Swapping side chains on a minibinder for a Mor family protein

A tyrosine on one of the target's helices lay against several side chains of the starting binder, a helical miniprotein of 91 residues. The target was a Mor transcription activator family protein from Eubacteriales, possibly a single domain of it. All structures and binding effects here were computed, and none has been tested experimentally.

Target sequence: MSYISAEKVLPTELINQIHKYVSGECLYIPVMHKKRKVWGMKSGYRQELDIRDSNIFALHQKGISVSELSEKYFLSEKSIYRIISKMSSIM

Starting binder: NEKEDYLEMFEVAADHMYNIGKKMPGFDLTEKEADKLIDNARKKLEKNIDLLILVIDMIIFFAEIRKEGDKEAMKKAIKIFFKILKLIANQ

Predicted starting complex, target first:
Amino acid sequence: MSYISAEKVLPTELINQIHKYVSGECLYIPVMHKKRKVWGMKSGYRQELDIRDSNIFALHQKGISVSELSEKYFLSEKSIYRIISKMSSIM
Amino acid sequence: NEKEDYLEMFEVAADHMYNIGKKMPGFDLTEKEADKLIDNARKKLEKNIDLLILVIDMIIFFAEIRKEGDKEAMKKAIKIFFKILKLIANQ
Repeated sequence: MSYISAEKVLPTELINQIHKYVSGECLYIPVMHKKRKVWGMKSGYRQELDIRDSNIFALHQKGISVSELSEKYFLSEKSIYRIISKMSSIM
Repeated sequence: NEKEDYLEMFEVAADHMYNIGKKMPGFDLTEKEADKLIDNARKKLEKNIDLLILVIDMIIFFAEIRKEGDKEAMKKAIKIFFKILKLIANQ
């Protein structure tokens, strides 16, 4: 196992933040440079949110109340209004 | 921009998790407390994109747990999520 001095590779500001948790110890940092494996899940999750938002907008246009949408989708009325406003501006 | 998209996903996902969790026995967070906690966590996440990306990954992982339909796992996931938000907000 080889060790790298934190001062050689990290900015001083980040070292200061690490000192809140540890100091004077060897710290193993796993290889975690990219979240590329998660991008497929993020893309699928984003598509699900887009579908949800489109459904909320369509139901609201058909006369379903914000209160009823809030209950159906487990979102605050504030979030429902935000989604409706966002979908309106896209059109 | 990508950062604003992640912050929006965070806010709406946290709101969603709160609205599911408040219907469960033993979930003690009030709406006012949740709103303040989400706002405070958002402010910290704005300043730390790497942490924001990790929180989004966590939200996606919990969404997969929800799809499995295990109510006890979902209850634990929601409690853990808000415990993590408290840690982030108090940095």

That tyrosine was target Y45, touched by binder Y6's helix through M9 and by the binder's third helix through I59, I60 and A63. The first helix also ran along target F74, L75 and S76. A script chose the swaps, always applying them to the best design so far.

Mutant 1. With N to S at position 19, the binder was predicted to bind more weakly than the starting design. N19, in the first helix, had rested against target F74 and L75. Serine is shorter and may have covered less of that patch, but the mutant had no reliable placement in which to check.

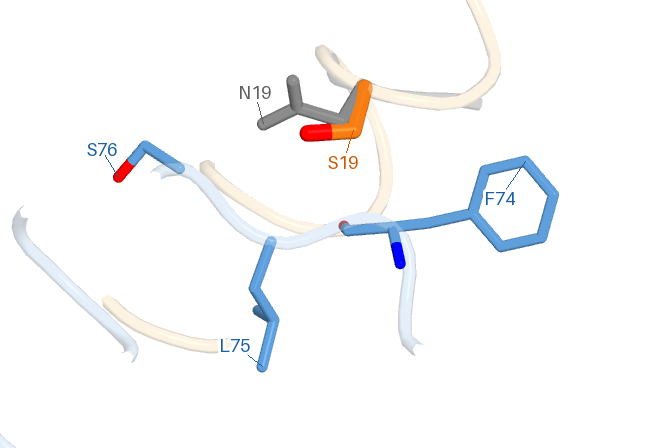
The N19S swap overlaid on the earlier pose near target F74, L75 and S76, with the old side chain gray, the new one orange and target residues blue. Here and below, any dashes link polar atoms that lie close in one sampled model; some don't hold up in repeat predictions, and the text doesn't count them.

Mutant 2. Versus the starting design, A to I at position 13, A to D at 63 and K to Q at 67 together gave far worse predicted binding. A13 had grazed target Y45, A63 had sat against it, and K67 had formed a salt bridge with target E48. No convincing complex emerged. Putting a carboxylate beside the ring while removing a positive charge near E48 looked costly, though the swaps could not be judged separately.

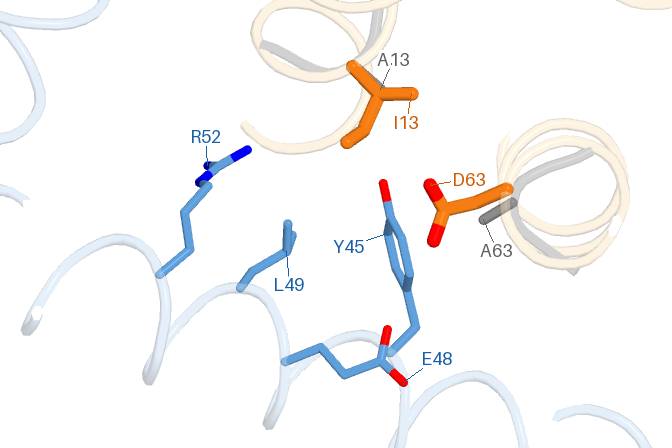
A63D and A13I overlaid on the earlier pose, with target Y45, E48, L49 and R52.

Mutant 3. Predicted affinity went down for M to I at position 9, H to S at 16 and K to E at 32. The binder shifted, and I9 met target L49 where M9 had met Y45. H16 had lain against target F74 and L75, whereas serine only brushed them and Y73. Position 32, in the second helix, made no lasting contact either way, so the first-helix swaps were the likelier causes.

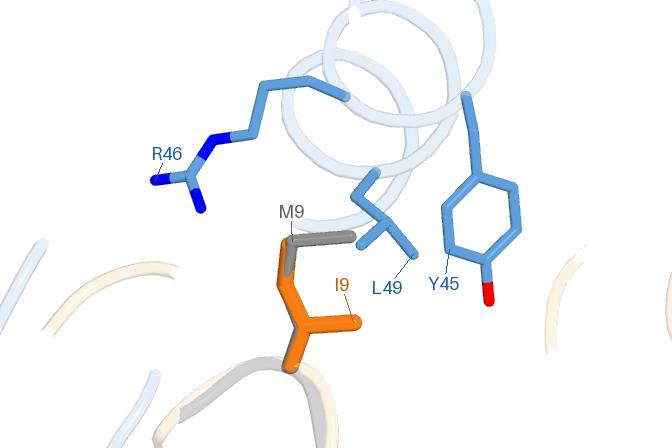
M9I with the old binder overlaid on the new pose, beside target Y45, R46 and L49.

Mutant 4. Swapping K to A at position 67 seemed to diminish affinity in the model. Alanine could not keep the lysine's salt bridge to target E48, and the binder's placement became uncertain. As a lone swap, this suggested that the charge pair was useful, consistent with mutant 2.

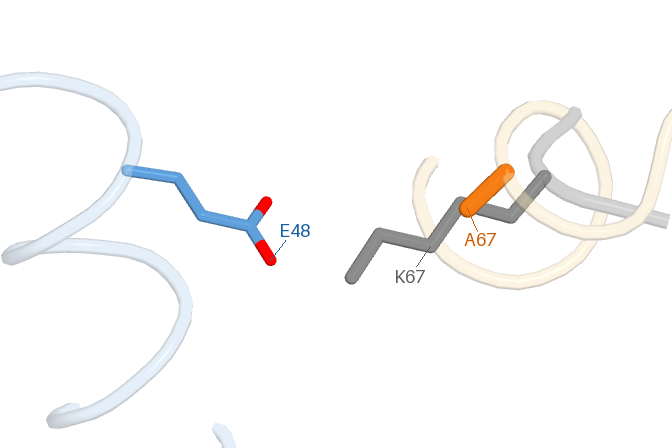
K67A overlaid on the earlier pose, with target E48.

Mutant 5. A binder carrying E to V at position 8, E to P at 11 and I to V at 20 was predicted to bind more weakly than the best design so far. E8 and E11 had paired with target K86 and R82, respectively, and I20 had touched F74. The mutant could not be placed reliably. Losing the acids, shortening a hydrophobic side chain and putting proline inside a helix were all plausible causes.

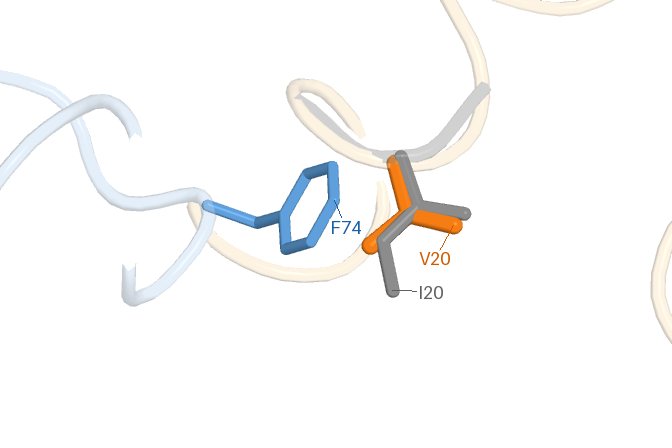
I20V overlaid on the earlier pose, with target F74.

Mutant 6. Versus the best design so far, A to I at position 63 was expected to bind worse. The alanine's methyl group had fitted against target Y45, and with isoleucine the pose was uncertain. Since both residues are nonpolar, the likely problem was too little room for a branched side chain.

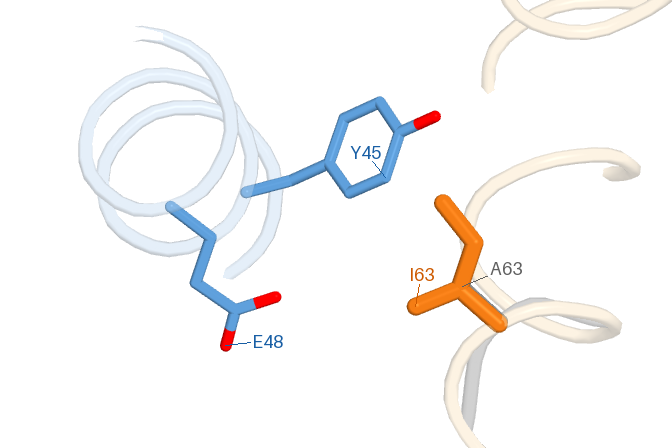
A63I overlaid on the earlier pose, with target Y45 and E48.

Mutant 7. Predicted affinity fell with M to Y at position 9 plus E to Y at 64. M9 had touched target Y45, and E64 had leaned on target M41. Rigid rings may have fitted poorly where flexible chains had been, but without a trustworthy pose neither swap could be singled out.

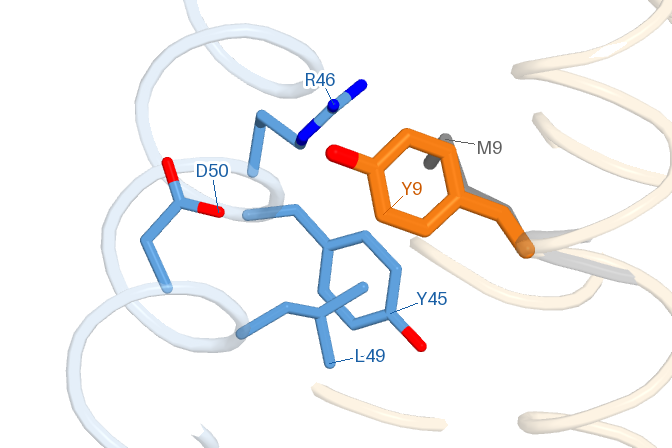
M9Y overlaid on the earlier pose, with target Y45, R46, L49 and D50.

Mutant 8. Swapping K to N at position 23 and F to L at 61 seemed to enhance the modelled affinity, and this became the best design so far. N23 gave up the lysine's salt bridge to target E71 and only skimmed F74. In the third helix, F61 had made no consistent contact, while L61 reached target P11 and R36. The binder also moved, bringing its N48 and L51 against target Y21 and its L54 against Q17. That broader interface may explain the gain, though neither swap was tested alone.

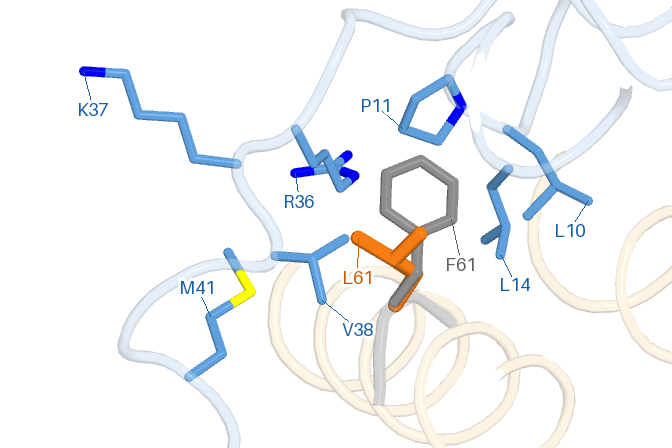
F61L with the old binder overlaid on the new pose, among target L10, P11, L14, R36, K37, V38 and M41.

Mutant 9. With E to R at position 8 and R to A at 66, the binder was predicted to bind far more weakly than mutant 8. E8 had been lying against target R82, while R66 had hardly touched F74. No dependable pose was found. Repulsion between the new arginine and target R82 and K86 was a reasonable guess, although losing R66 could also have mattered.

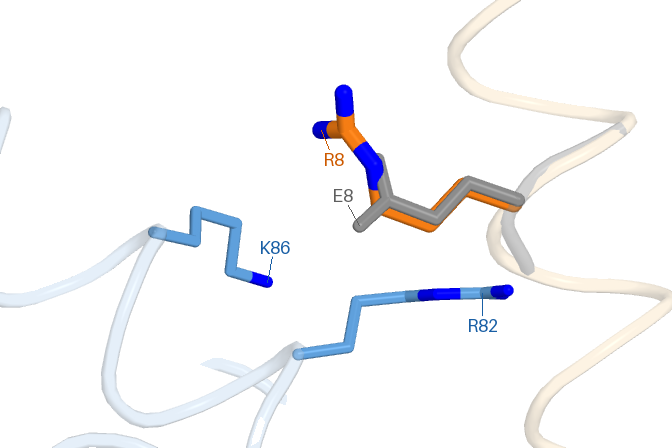
E8R overlaid on the earlier pose, with target R82 and K86.

Mutant 10. Versus the best design so far, E to S at position 11, M to N at 58 and I to K at 88 gave far worse computed binding. The swaps removed E11's partner charge for target R82 and put polar groups where M58 had met target L10 and fourth-helix I88 had met V22. Polar side chains generally suit such greasy spots poorly, but the complex was too uncertain to divide the blame.

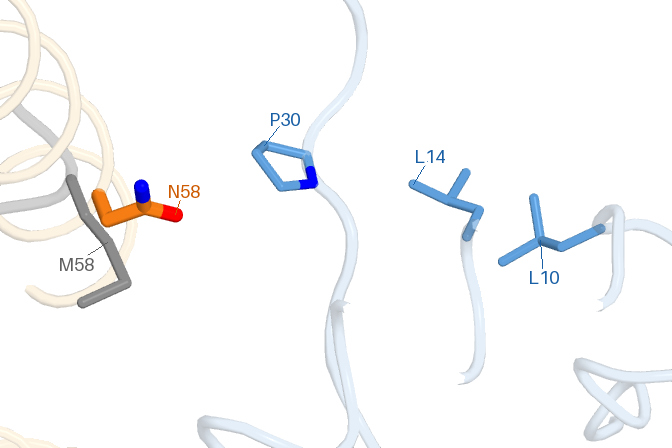
M58N with target L10, L14 and P30.

Mutant 11. Predicted affinity went up for N to Q at position 19, making this the best design so far. Glutamine kept the contacts with target F74 and L75 and extended to S76. Binder H16 and Q91 also gained hydrogen bonds to the backbones of target Y73 and Y21, respectively. Taken with the serine in mutant 1, this suggested that reach mattered at position 19.

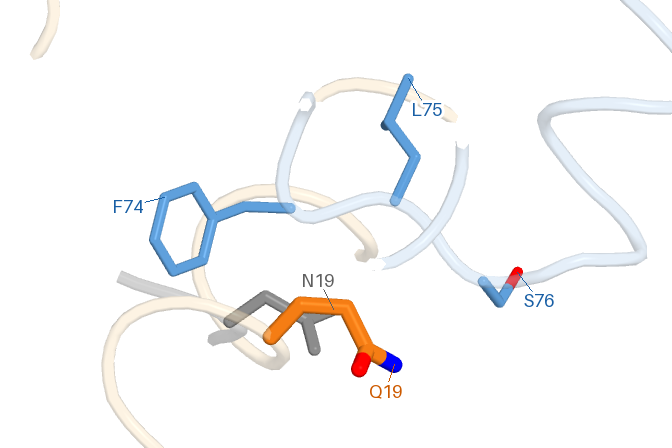
N19Q with target F74, L75 and S76.

Mutant 12. Swapping I to V at position 56 seemed to diminish predicted affinity sharply. Neither side chain kept in touch with the target, so direct contacts did not explain it. Elsewhere, the backbone hydrogen bonds from binder H16 and Q91 disappeared, and binder E8 came near the like-charged target D53, although D15 gained contact with target L75. The missing methyl group may have supported the binder's own fold.

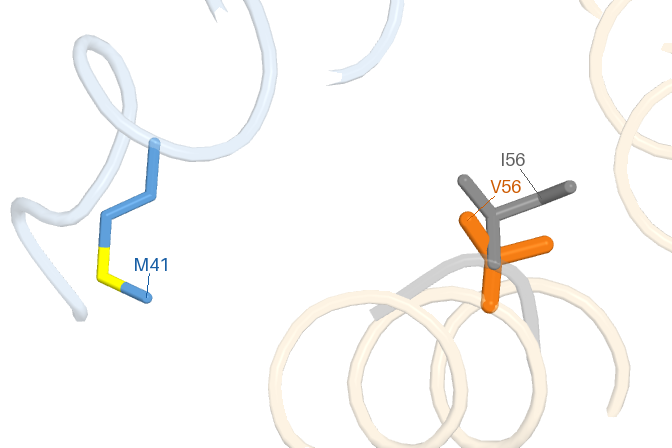
I56V with target M41.

Mutant 13. The binder with E to D at position 11 was expected to bind more weakly than the best design so far. Aspartate kept the charge but lost the salt bridge to target R82, probably because it was too short. Binder D15 picked up target L75, but binder M9, I80 and K83 lost touch with target L49, I29 and L27, respectively.

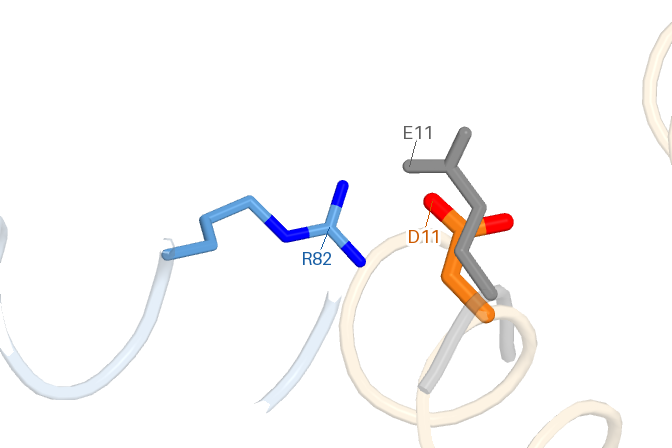
E11D with target R82.

Mutant 14. Versus mutant 11, V to L at position 12, N to K at 23 and K to G at 79 were together predicted to bind better, giving a new best design so far. V12 had only grazed target R52, L75 and R82, whereas the longer leucine settled against S79 and I83. The restored K23 regained target F74, and position 79, in the fourth helix, stayed out of contact. Binder H16 added a hydrogen bond to the F74 backbone, while Q91 lost its bond to target Y21 and I84 left target L27. Fuller packing along the first helix was a plausible reason, with no single swap proven responsible.

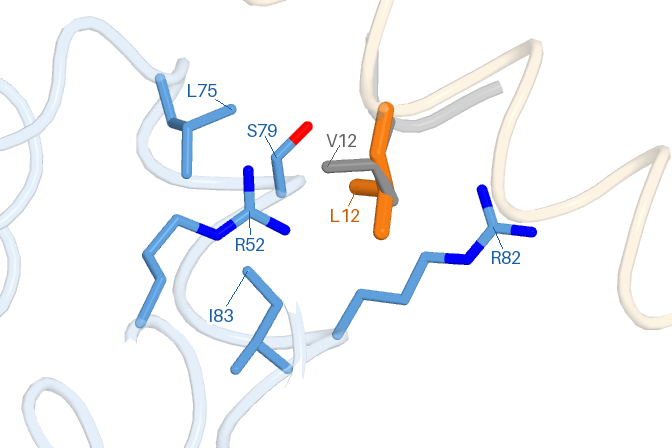
V12L with target R52, L75, S79, R82 and I83.

Mutant 15. Predicted affinity dropped steeply for D to F at position 15 with A to S at 63. D15 had hydrogen bonded to the backbone and side chain of target S76 and to S79, which phenylalanine cannot do. Serine also put a hydroxyl where A63 had met target Y45. Either could have hurt, and the mutant had no credible pose.

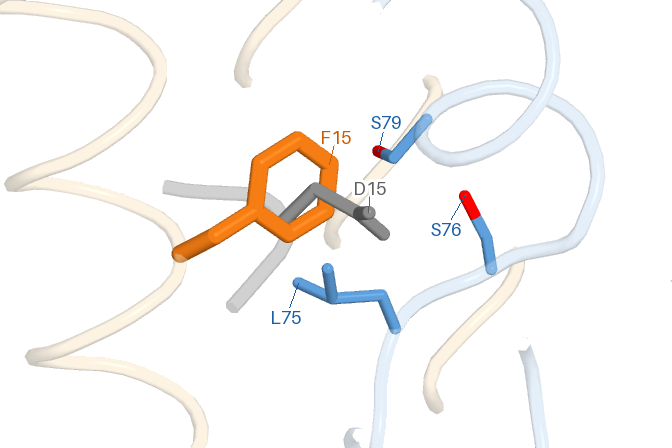
D15F with target L75, S76 and S79.

Mutant 16. Swapping I to V at position 53 seemed to leave the modelled affinity about intact. Both side chains only brushed target K42, so there was apparently little to lose, though binder H16 slipped off target L75. The swap was not carried forward.

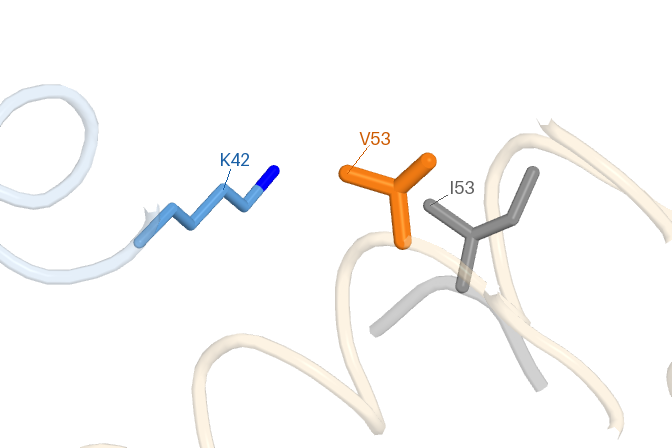
I53V with target K42.

Mutant 17. With M to D at position 9, L to E at 12 and I to E at 65, the binder was predicted to bind far more weakly than the best design so far. D9 formed a salt bridge with target R46 in place of methionine's packing against Y45, R46 and L49. E12 still touched target I83 and paired with R52 and R82, but sat near the acidic D53. E65 lost isoleucine's faint contacts with target V9 and H33. The binder shifted, its E8 traded target K86 for R82, its E11 lost R82, and its L51 left Y21. The new charge pairs apparently did not repay the lost packing and displaced bridges.

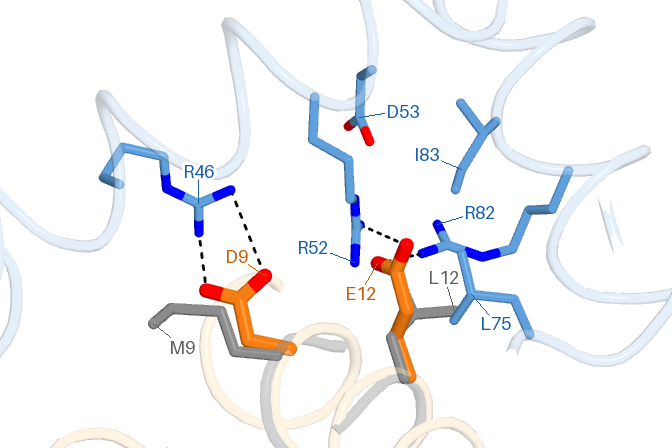
L12E and M9D with the old binder overlaid on the new pose, among target R46, R52, D53, L75, R82 and I83.

The best design overall was mutant 14, with a confidently modelled interface and far better predicted binding than the start. It carried V to L at position 12, N to Q at 19, F to L at 61 and K to G at 79, with position 23 back to lysine.

Final binder: NEKEDYLEMFELAADHMYQIGKKMPGFDLTEKEADKLIDNARKKLEKNIDLLILVIDMIILFAEIRKEGDKEAMKKAIGIFFKILKLIANQ

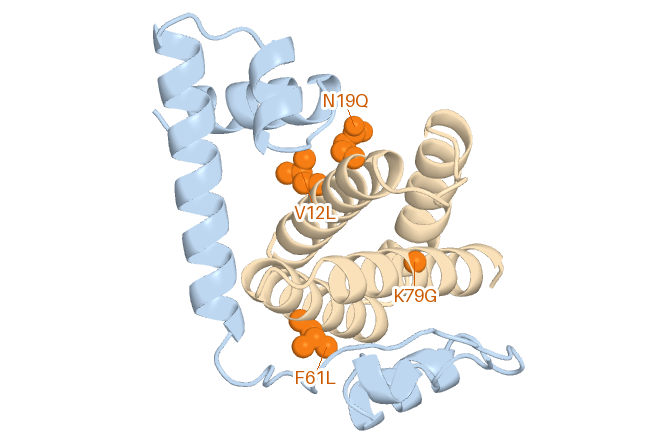
The final complex, with the target pale blue, the binder pale orange and side chains that differ from the start shown as orange spheres.

For this target, the predictions favored nonpolar packing around Y45, supplied by binder M9, I59, I60 and a small alanine at 63. Along target F74 to I83, they favored leucine at binder position 12, hydrogen bonding from D15 and H16, the reach of Q19, and I20 and K23 against F74. The better designs also covered the target's N-terminal hydrophobic surface, with binder M58, L61 and F62 at L10, L51 and L54 along L14 to Y21, and the fourth helix near V9, I18, V22 and I29.

The favored charge pairs were binder E8 with target K86, E11 with R82, D57 with K42 and K67 with E48. Single swaps argued against shortening positions 11 or 19, removing the lysine at 67, enlarging 63, or trimming I56 despite its lack of target contact. Combined swaps gave less certain warnings against a positive charge at 8, an aromatic ring at 15, and polar or acidic replacements at 9, 12 and 58.